# Polar and Nonpolar Demands at a Helix-Strand Site on a DUF1330 Protein

The target was a DUF1330 domain-containing protein from Sphingobium, and the binder was a nanobody. The site poses a mixed chemical problem. Its helices offer small nonpolar side chains and prolines, but glutamates stand among them. Its strand edges and loops expose backbone groups that need polar partners. A binder must therefore bury nonpolar surface without stranding charge, and must supply hydrogen bonds where the backbone is open.

The structures and the outcomes below were all computed, not measured; they are likely but remain unverified.

Target sequence: MPMPTTMVVHMRIHDSGWLREYSEAVPPLLAEYGAYSFSAGKQVHRLEGTAPPPDRIAVIEFPSREAVEAFMADERYQKYKHMREAGSSSQIFIYPNAVPARGFA

Starting nanobody sequence: QVQLVESGGGLVQAGGSLKVSCAASGRTSSIYIMAWFRQAPGKEREFVSGIGRKGYAYYADSVKGRFTISRDNTKNTVSLQMDSLKPEDTAVYYCAATVRPNVNIGEPSAYDYWGQGTQVTVSS

In silico complex, binder last:
């Protein structure tokens, strides 16, 4: 049985010129895979440690790891993936989540 | 506008199987997620299963391994195959659709359109 999979994105933005096009095109693509963002923050504050915080954190739920992999390989996404890679430094992590996002409360 | 019509409900003995279906009409190209919710007497409407256009699906814990959702984008239908039915599955089953991306699929408020429901009754 596939397990919901959480994606966490830490993004440091180097150039903002791509953000509007990315933010308009990518959510409809995500939705085709059943994915949705249940948390997104633009005012990231460091509580502990010495590493600078990212500019943005996003938390996105997918129905499964397979859905993540299919989205990341989707031909329509590749243009936007390249925009993100050129305009930011991103770290993207995934982990299985046996509890749906609404149960995370 | 989108219209949703459920079919396939009925009476079945515990341990049995039943398939419910939902046909969507109208502006169906705007639909992102189709889902099944259910409501038993005296209880809140609860998420059962949901599916995106690419066929990746979510299930509530109570139905995992027993229920299978499927979606046919050419016929604009979503179906829920329900196996190993229990009396606790007795409820009105509602088809729902959202035309908004980026919504929590488990929340009823995420869904813009609803069918009228089909009764599923599981007897001991």
């Amino acid at each position: 049985m596939p397990m919901p999979t959480t994606m966490v994105v830490h993004m440091r933005i180097h150039d903002s010129g791509w953000l509007r096009e990315y933010s308009e095109a990518v959510p409809p693509l995500l939705a085709e895979y059943g994915a949705y963002s249940f948390s997104a923050g633009k005012q990231v504050h460091r509580l502990e440690g010495t590493a600078p915080p990212p500019d943005r954190i996003a938390v996105i739920e997918f129905p499964s790891r397979e859905a993540v992999e299919a989205f990341m390989a989707d031909e329509r996404y590749q243009k936007y993936k390249h925009m993100r890679e050129a305009g930011s430094s991103s770290q993207i992590f995934i982990y299985p989540n046996a509890v749906p996002a609404r149960g995370f409360a | 506008q989108v219209q949703l019509v459920e079919s396939g409900g009925g009476l079945v003995q515990a341990g049995g199987s039943l398939k419910v279906s939902c046909a969507a009409s109208g502006r169906t190209s705007s639909i992102y997620i189709m889902a099944w919710f259910r409501q038993a007497p005296g209880k809140e409407r609860e998420f059962v299963s949901g599916i995106g256009r690419k066929g990746y699906a979510y299930y509530a814990d109570s139905v995992k391994g027993r229920f299978t959702i499927s979606r046919d984008n050419t016929k604009n239908t979503v179906s829920l195959q329900m196996d190993s039915l229990k009396p606790e599955d007795t409820a009105v089953y509602y088809c729902a659709a959202t035309v908004r991306p980026n919504v929590n699929i488990g929340e009823p408020s995420a869904y813009d359109y609803w069918g009228q429901g089909t009764q599923v009754t599981v007897s001991s």

Residues were numbered sequentially along each chain. In the starting design, binder residues Y32, R53, K54 and Y56 faced the target's helices around P28 to Y33 and E66 to A70. Y58 lay against the target's G34 and the E61 to P63 stretch. In CDR3, P101 met P27 and P28, N102 met S37, and N104 and I105 met Y36. Each variant was compared with the working design, the best found up to that point.

## 1. I to P at position 105

The first replacement was I to P at position 105, in CDR3. The old isoleucine lay against the target's Y36.

The variant was built from the starting design. Toward the target, it was predicted to be the stronger binder, and P105 was carried forward.

P105 still rested on Y36, so the contacts alone did not explain the gain. Proline restricts the backbone, and a steadier loop is one possible reason.

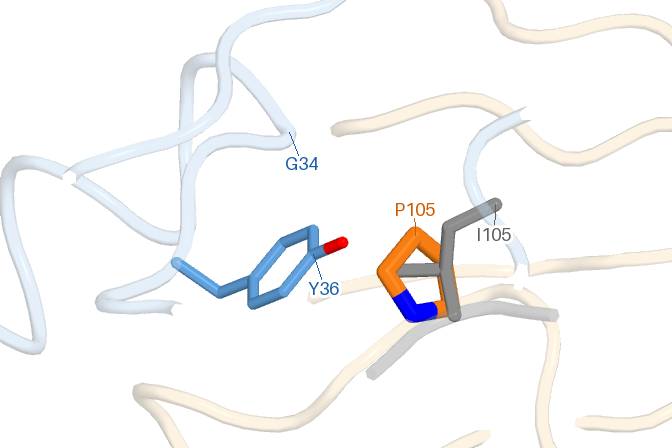
Close-up of I to P at position 105, with the old side chain in gray, the new one in orange and the target's G34 and Y36 in blue. Dashes in these pictures mark polar contacts in a single prediction; a bond that most other predictions lack is treated as absent in the text.

## 2. N to Y at position 102

The next replacement was N to Y at position 102, also in CDR3. The asparagine side chain hydrogen-bonded to the backbone of the target's S37 and lay against that residue.

Predicted affinity for the target after N to Y at position 102 was greatly reduced, and N102 was retained.

The model could not place this variant reliably on the target, so no new contacts can be described. Tyrosine is much larger than asparagine, and the space beside S37 may not have admitted it.

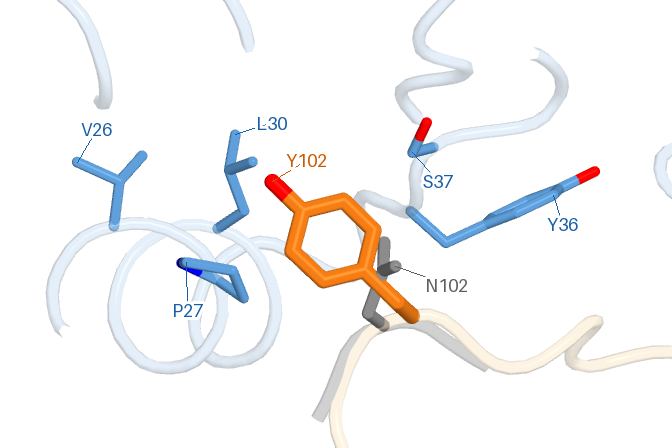
Close-up of N to Y at position 102, laid onto the earlier design's pose, with the target's V26, P27, L30, Y36 and S37.

## 3. Y to L at position 32 with P to I at position 105

Two replacements were made together: Y to L at position 32, in CDR1, and P to I at position 105. Y32 had packed against the target's P28 and A31, and P105 against Y36.

The pair is worth a look, because it was predicted to impair binding to the target. Neither change was kept.

L32 reached only A31, while I105 still touched Y36. N102 also lost its packing on S37. The return to I105 undid a replacement that had helped by itself, so the share owed to L32 is unknown; its smaller, non-aromatic side chain may have covered less of the helix.

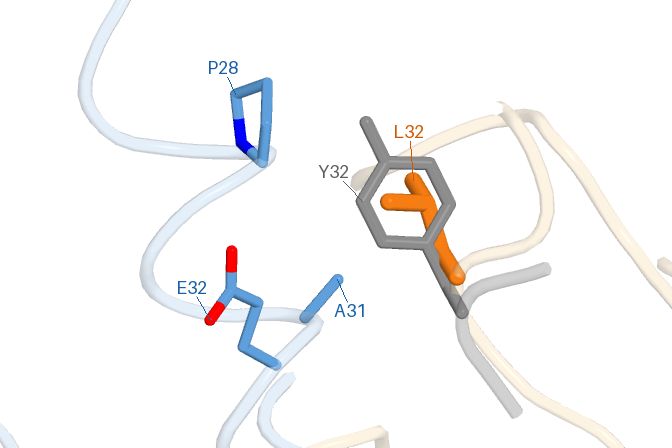
Close-up of Y to L at position 32, with the target's P28, A31 and E32.

## 4. Y to D at position 32 with K to R at position 54

This variant combined Y to D at position 32 with K to R at position 54, in CDR2. Y32 covered P28 and A31. K54 made a backbone-to-backbone hydrogen bond with the target's E32 and packed on E32 and Y33, with its positive charge close to that of R76.

In this variant, the interaction with the target was predicted to be greatly weakened, and the working design stood.

No dependable placement emerged, and the two effects could not be separated. The more disruptive change was probably the aspartate, which would have put a negative charge against the nonpolar P28 and A31; K to R preserved the charge at position 54.

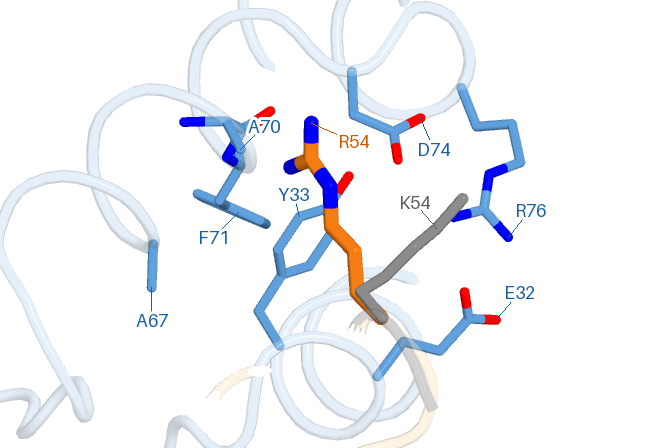
Close-up of K to R at position 54, laid onto the earlier design's pose, with the target's E32, Y33, A67, A70, F71, D74 and R76.

## 5. Y to D at position 58 with P to A at position 101

Here Y to D at position 58, in CDR2, was joined by P to A at position 101, in CDR3. The Y58 side chain hydrogen-bonded to the backbone of the target's G34 and E61 and packed on G34, F62 and P63. P101 made only light contact with P27, P28 and A31.

The variant was built from the working design. Toward the target, it was predicted to be the weaker binder, and both changes were dropped.

D58 kept only P63, and the neighboring Y56 lost its own contact there. A101 still packed on P27 and P28. The contacts therefore pointed toward position 58, where a short, negatively charged side chain was a poor substitute near E61, although the pair was not tested separately.

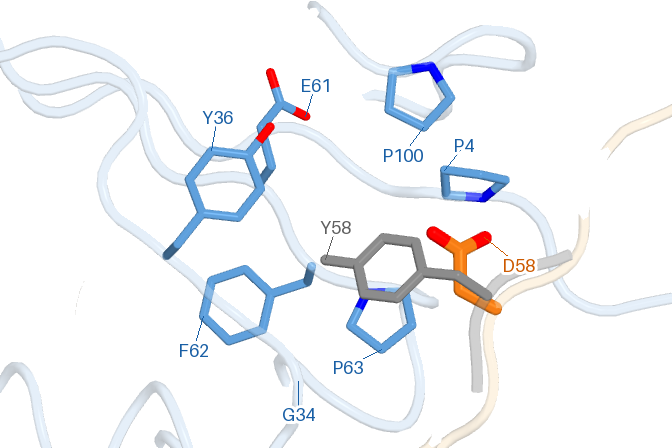
Close-up of Y to D at position 58, with the target's P4, G34, Y36, E61, F62, P63 and P100.

## 6. R to K at position 53 with Y to F at position 58

R to K at position 53, in CDR2, was combined with Y to F at position 58. R53 shared a backbone-to-backbone hydrogen bond with the target's E32, packed on it and formed a salt bridge with it. Y58 held its hydrogen bonds to G34 and E61.

Predicted affinity for the target after these replacements was reduced, and neither was adopted.

K53 kept the backbone hydrogen bond and the packing but not the salt bridge. F58 packed only on P63. Y32 gained contact with E32, whereas N102 lost its packing on S37. Phenylalanine has no hydroxyl group, which would account for the lost hydrogen bonds at position 58, but K53 may have contributed to the decline.

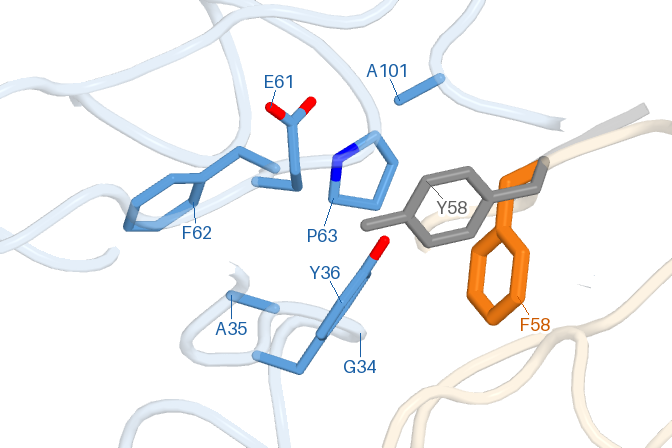
Close-up of Y to F at position 58, with the target's G34, A35, Y36, E61, F62, P63 and A101.

## 7. R to W at position 53 with Y to R at position 58

The same two positions were changed again, with R to W at position 53 and Y to R at position 58. The residues replaced were R53, bound to E32 through backbone and side chain, and Y58, bonded to the backbone of G34 and E61.

This pair is worth a look, because it was predicted to leave binding to the target about the same. The working design was not changed.

W53 retained the backbone hydrogen bond and packing at E32. R58 hydrogen-bonded to the backbone of G34 and E61, packed on E61 and P63, and added a salt bridge with E61. N102 lost its packing on S37. A long, positively charged side chain that can hydrogen-bond may have compensated for the missing tyrosine.

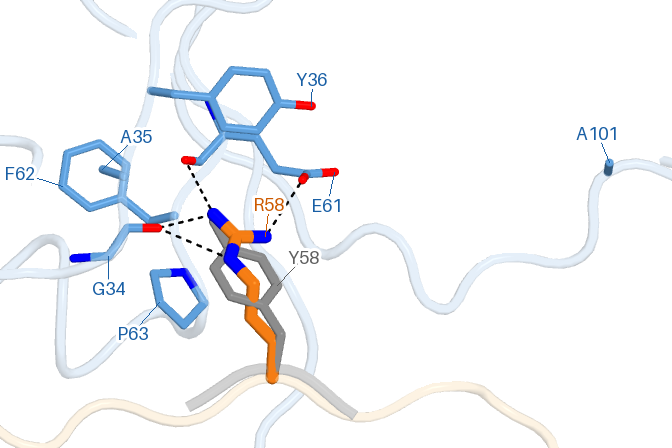
Close-up of Y to R at position 58, with the target's G34, A35, Y36, E61, F62, P63 and A101.

## 8. Y to F at position 56

Y to F at position 56, in CDR2, was made alone. Y56 packed on the target's Y33, P63, E66, A67 and A70.

In this variant, the interaction with the target was predicted to be preserved at about the same strength, and Y56 was retained.

F56 touched the same five residues, although R53 lost its salt bridge with E32. The aromatic ring probably did most of the work at this position, with the hydroxyl group adding little.

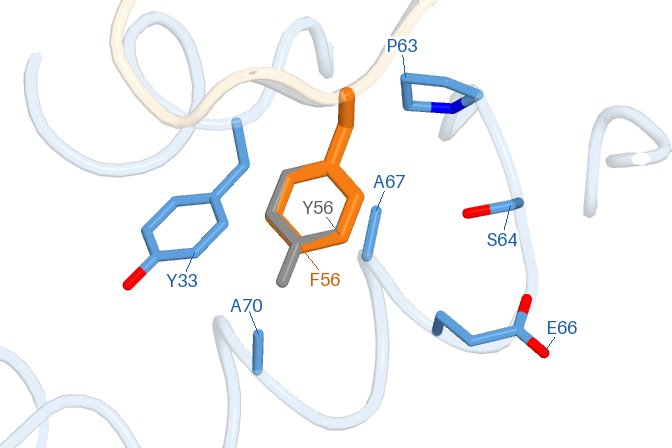
Close-up of Y to F at position 56, with the target's Y33, P63, S64, E66, A67 and A70.

## 9. Y to S at position 58 with G to R at position 106

Y to S at position 58 was paired with G to R at position 106, in CDR3. Y58 made the hydrogen bonds and packing already described, while G106 only grazed the target's A101.

The variant was built from the working design. Toward the target, it was predicted to be the stronger binder, so S58 and R106 were both carried forward.

S58 scarcely met P63, and Y56 lost its contact with that residue. R106, however, packed on P100. The new contact suggested that the longer side chain at position 106 outweighed the losses around position 58, though the pair left this unproven.

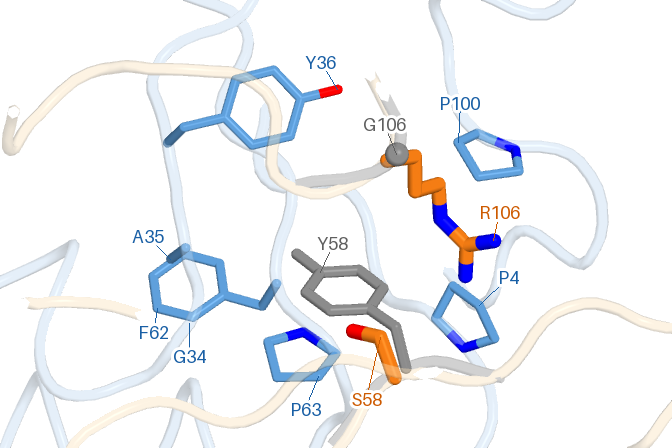
Close-up of Y to S at position 58 and G to R at position 106, with the target's P4, G34, A35, Y36, F62, P63 and P100.

## 10. S to Y at position 58 with S to N at position 109

S to Y at position 58 restored the earlier tyrosine, and S to N at position 109 changed a CDR3 residue with no steady target contact. S58 had made only slight contact with P63.

Predicted affinity for the target after this pair was improved, and Y58 and N109 joined P105 and R106 in the working design.

Y58 packed on P4, G34, E61, F62 and P63 and again hydrogen-bonded to the backbone of G34 and E61. Y56 regained P63, and R106 formed a salt bridge with E61. N109 still had no steady contact. The recovered tyrosine contacts were the likelier source of the gain, but N109 was not tested alone.

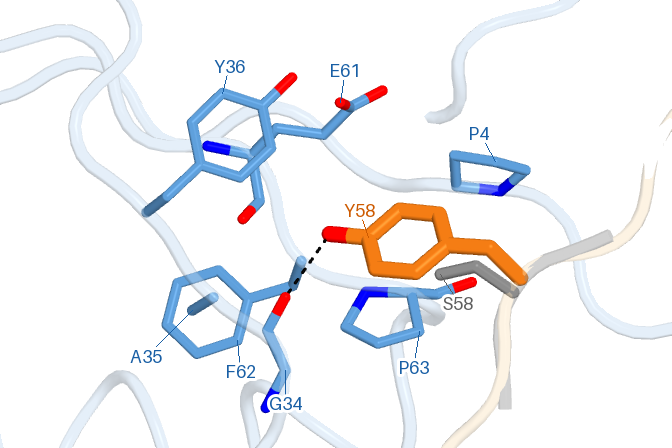
Close-up of S to Y at position 58, with the target's P4, G34, A35, Y36, E61, F62 and P63.

## 11. A to S at position 57 with Y to S at position 58

A to S at position 57, in CDR2, accompanied Y to S at position 58. A57 barely reached P63, whereas Y58 had its full set of contacts from P4 to P63.

The pair is worth a look, because it was predicted to impair binding to the target. Both replacements were set aside.

S57 brushed P2 and P63, and S58 brushed P63 alone. Contacts were also lost between Y56 and P63, N102 and S37, and R106 and E61. Serine was probably too small to replace the tyrosine's coverage, although A57 had changed as well.

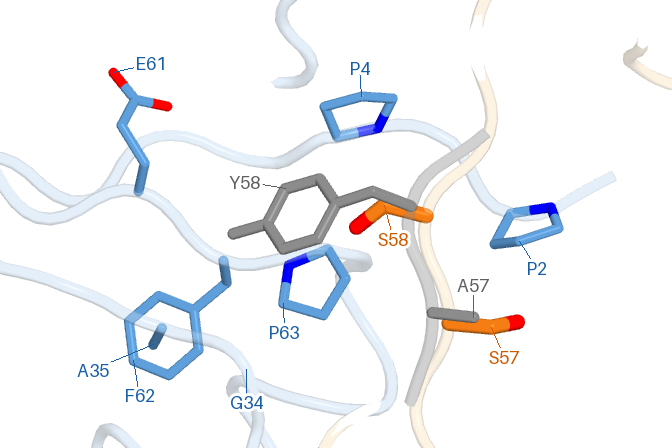
Close-up of Y to S at position 58 and A to S at position 57, with the target's P2, P4, G34, A35, E61, F62 and P63.

## 12. R to K at position 53 with N to T at position 102

R to K at position 53 was combined with N to T at position 102. In the working design, R53 packed on E32 and shared the backbone hydrogen bond, without the earlier salt bridge. N102 hydrogen-bonded to the backbone of S37.

In this variant, the interaction with the target was predicted to be weakened, and the working design was retained.

K53 kept both of R53's contacts, but T102 made only slight contact with Y36. The loss of the polar link to S37 was the more visible cause, though K53 could not be excluded.

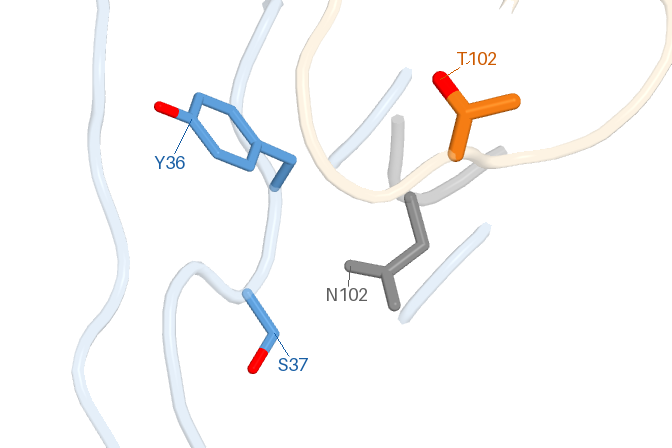
Close-up of N to T at position 102, with the target's Y36 and S37.

## 13. Y to F at position 32 with R to E at position 53

Y to F at position 32 was made together with R to E at position 53. Y32 covered P28 and A31, and R53 lay against E32.

The variant was built from the working design. Toward the target, it was predicted to be a far weaker binder, and neither change was taken up.

F32 kept both contacts, and E53 kept its backbone hydrogen bond and packing. The new feature was a negative charge at position 53 close to that of E32. Repulsion between them was a plausible reason, although F32 was not tested separately.

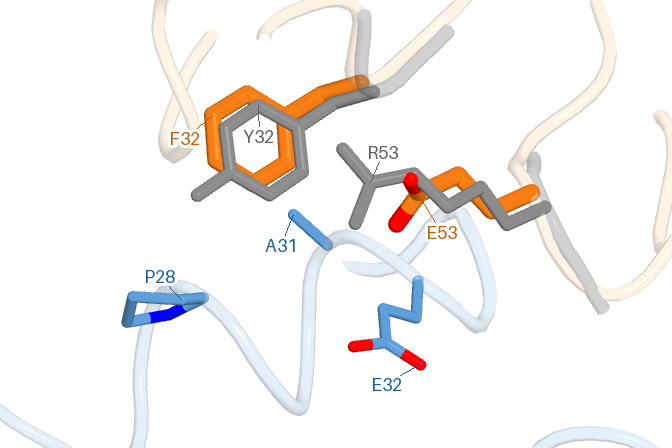
Close-up of Y to F at position 32 and R to E at position 53, with the target's P28, A31 and E32.

## 14. Y to M at position 56 with R to E at position 106

Y to M at position 56 was joined by R to E at position 106. Y56 packed across Y33, P63, E66, A67 and A70, and R106 formed a salt bridge with E61.

Predicted affinity for the target after this pair was greatly reduced, and the working design was unchanged.

The model gave no trustworthy arrangement of the complex. Reversing the charge at position 106 would have set glutamate against E61, a likely penalty, but the loss of the ring at position 56 may have mattered equally.

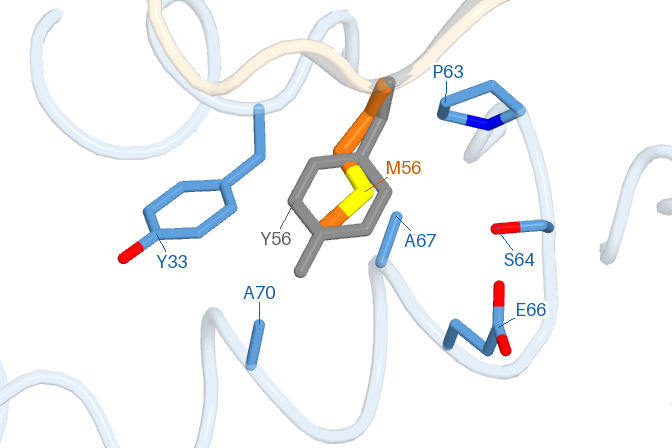
Close-up of Y to M at position 56, with the target's Y33, P63, S64, E66, A67 and A70.

## 15. Y to T at position 58

Y to T at position 58 was made alone, replacing the tyrosine that packed from P4 to P63 and hydrogen-bonded to the backbone of G34 and E61.

This replacement is worth a look, because it was predicted to impair binding to the target. Y58 was kept.

T58 only skimmed P63. Threonine retains a hydroxyl group but is much smaller than tyrosine, so it probably could not make the same contacts.

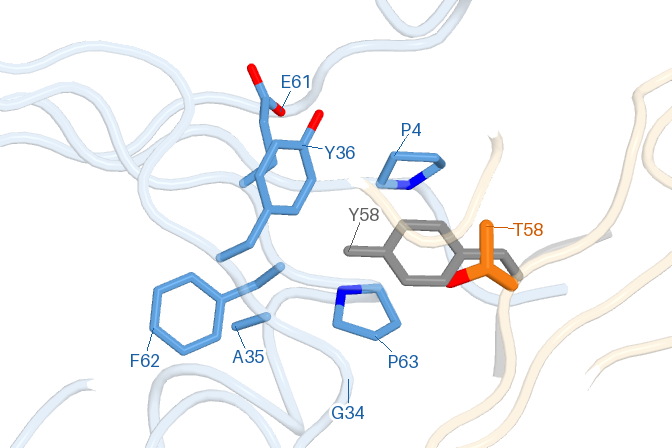
Close-up of Y to T at position 58, with the target's P4, G34, A35, Y36, E61, F62 and P63.

## 16. G to I at position 52

G to I at position 52, in CDR2, was also a single replacement. G52 lay only lightly against the target's A31, E32 and G34.

In this variant, the interaction with the target was predicted to be greatly weakened, and G52 was retained.

I52 packed on Y33 and G34, and Y32 gained a hydrogen bond to the backbone of A31. In exchange, Y32 lost P28, and R53 lost both its backbone hydrogen bond and its packing at E32. The added bulk probably displaced the neighboring contacts.

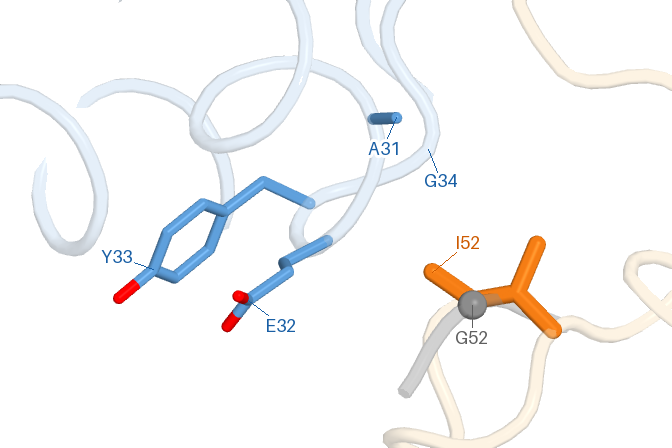
Close-up of G to I at position 52, with the target's A31, E32, Y33 and G34.

## 17. Y to E at position 56 with N to L at position 102

Y to E at position 56 was combined with N to L at position 102. Y56 packed on Y33, P63, E66, A67 and A70, and N102 was hydrogen-bonded to the backbone of S37.

The variant was built from the working design. Toward the target, it was predicted to be a far weaker binder, and both residues were left as they had been.

No reliable placement was obtained. E56 would have brought a negative charge toward E66, and this may have contributed; L102 also removed a polar side chain, so the cause remained shared.

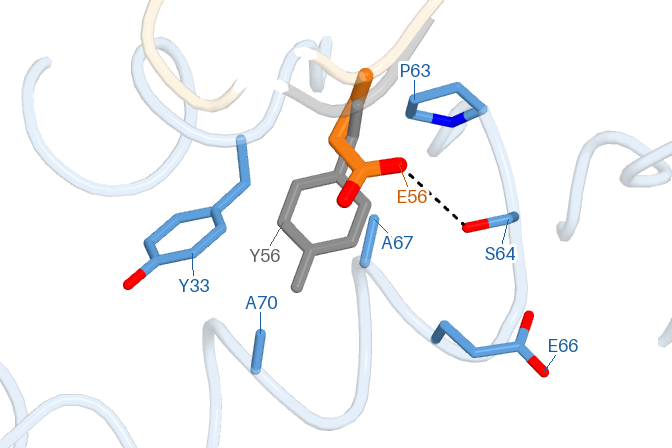
Close-up of Y to E at position 56, with the target's Y33, P63, S64, E66, A67 and A70.

## 18. P to L at position 101 with V to T at position 103

P to L at position 101 and V to T at position 103 were both in CDR3. P101 lightly touched P27, P28 and A31, and V103 lightly touched Y36.

Predicted affinity for the target after this pair was about the same, and neither replacement was adopted.

L101 packed on P27 and P28, T103 still grazed Y36, and N102 lost its packing on S37. The firmer nonpolar contact may have offset that loss.

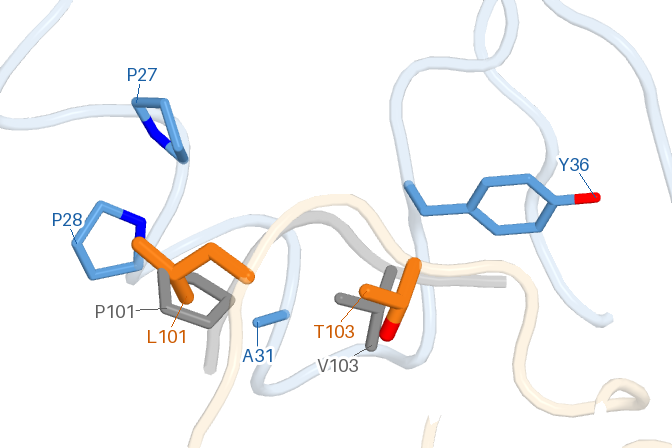
Close-up of P to L at position 101 and V to T at position 103, with the target's P27, P28, A31 and Y36.

## The resulting design

The best design overall was the one reached with Y58 restored and N109 added. It differed from the start by P105, R106 and N109, and was predicted to bind far more strongly.

Final nanobody sequence: QVQLVESGGGLVQAGGSLKVSCAASGRTSSIYIMAWFRQAPGKEREFVSGIGRKGYAYYADSVKGRFTISRDNTKNTVSLQMDSLKPEDTAVYYCAATVRPNVNPREPNAYDYWGQGTQVTVSS

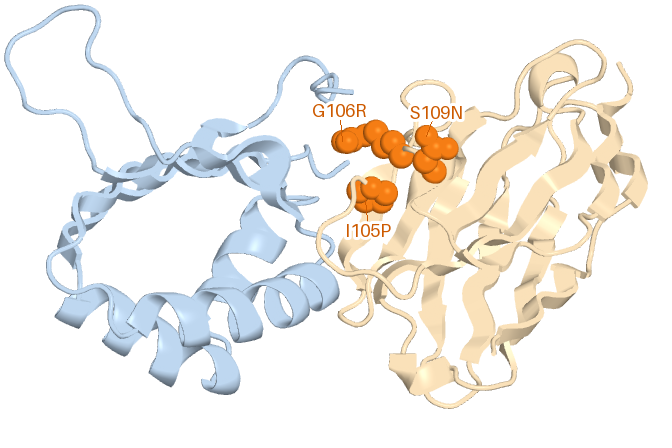
The whole final complex, with the target in pale blue, the binder in pale orange and the side chains that differ from the start as orange spheres.

## What this target asks of a binder

The predictions favor a tyrosine at position 58, able both to pack around P63 and to hydrogen-bond to the backbone of G34 and E61. Threonine alone was worse, and aspartate, phenylalanine and serine lost contacts there in pairs. Serine appeared in one improved pair, but alongside R106. Arginine was tolerated together with W53.

Position 56 favors an aromatic ring against Y33, P63 and the E66 to A70 helix face. Phenylalanine matched tyrosine; methionine and glutamate appeared only in pairs that fared far worse. Position 102 favors asparagine, whose side chain meets the backbone of S37. Tyrosine alone was far worse, and threonine and leucine occurred in losing pairs.

At position 105, proline was favored over isoleucine against Y36. At position 106, a positive charge near E61 appears useful and a negative one risky, although both were tested only in pairs. Near E32, position 53 relies on its backbone hydrogen bond and packing; tryptophan was tolerated in a pair, while glutamate is best avoided. Position 52 favors glycine, since isoleucine disturbed its neighbors.

Position 32 favors tyrosine over P28 and A31, but its replacements were never isolated. Positions 101 and 103 seem more permissive, and the separate effects of positions 54, 57 and 109 remain unresolved. Overall, the predictions favor aromatic packing, well-placed polar side chains and positive charge near the target's glutamates, and they warn against added negative charge or bulk where the fit is close.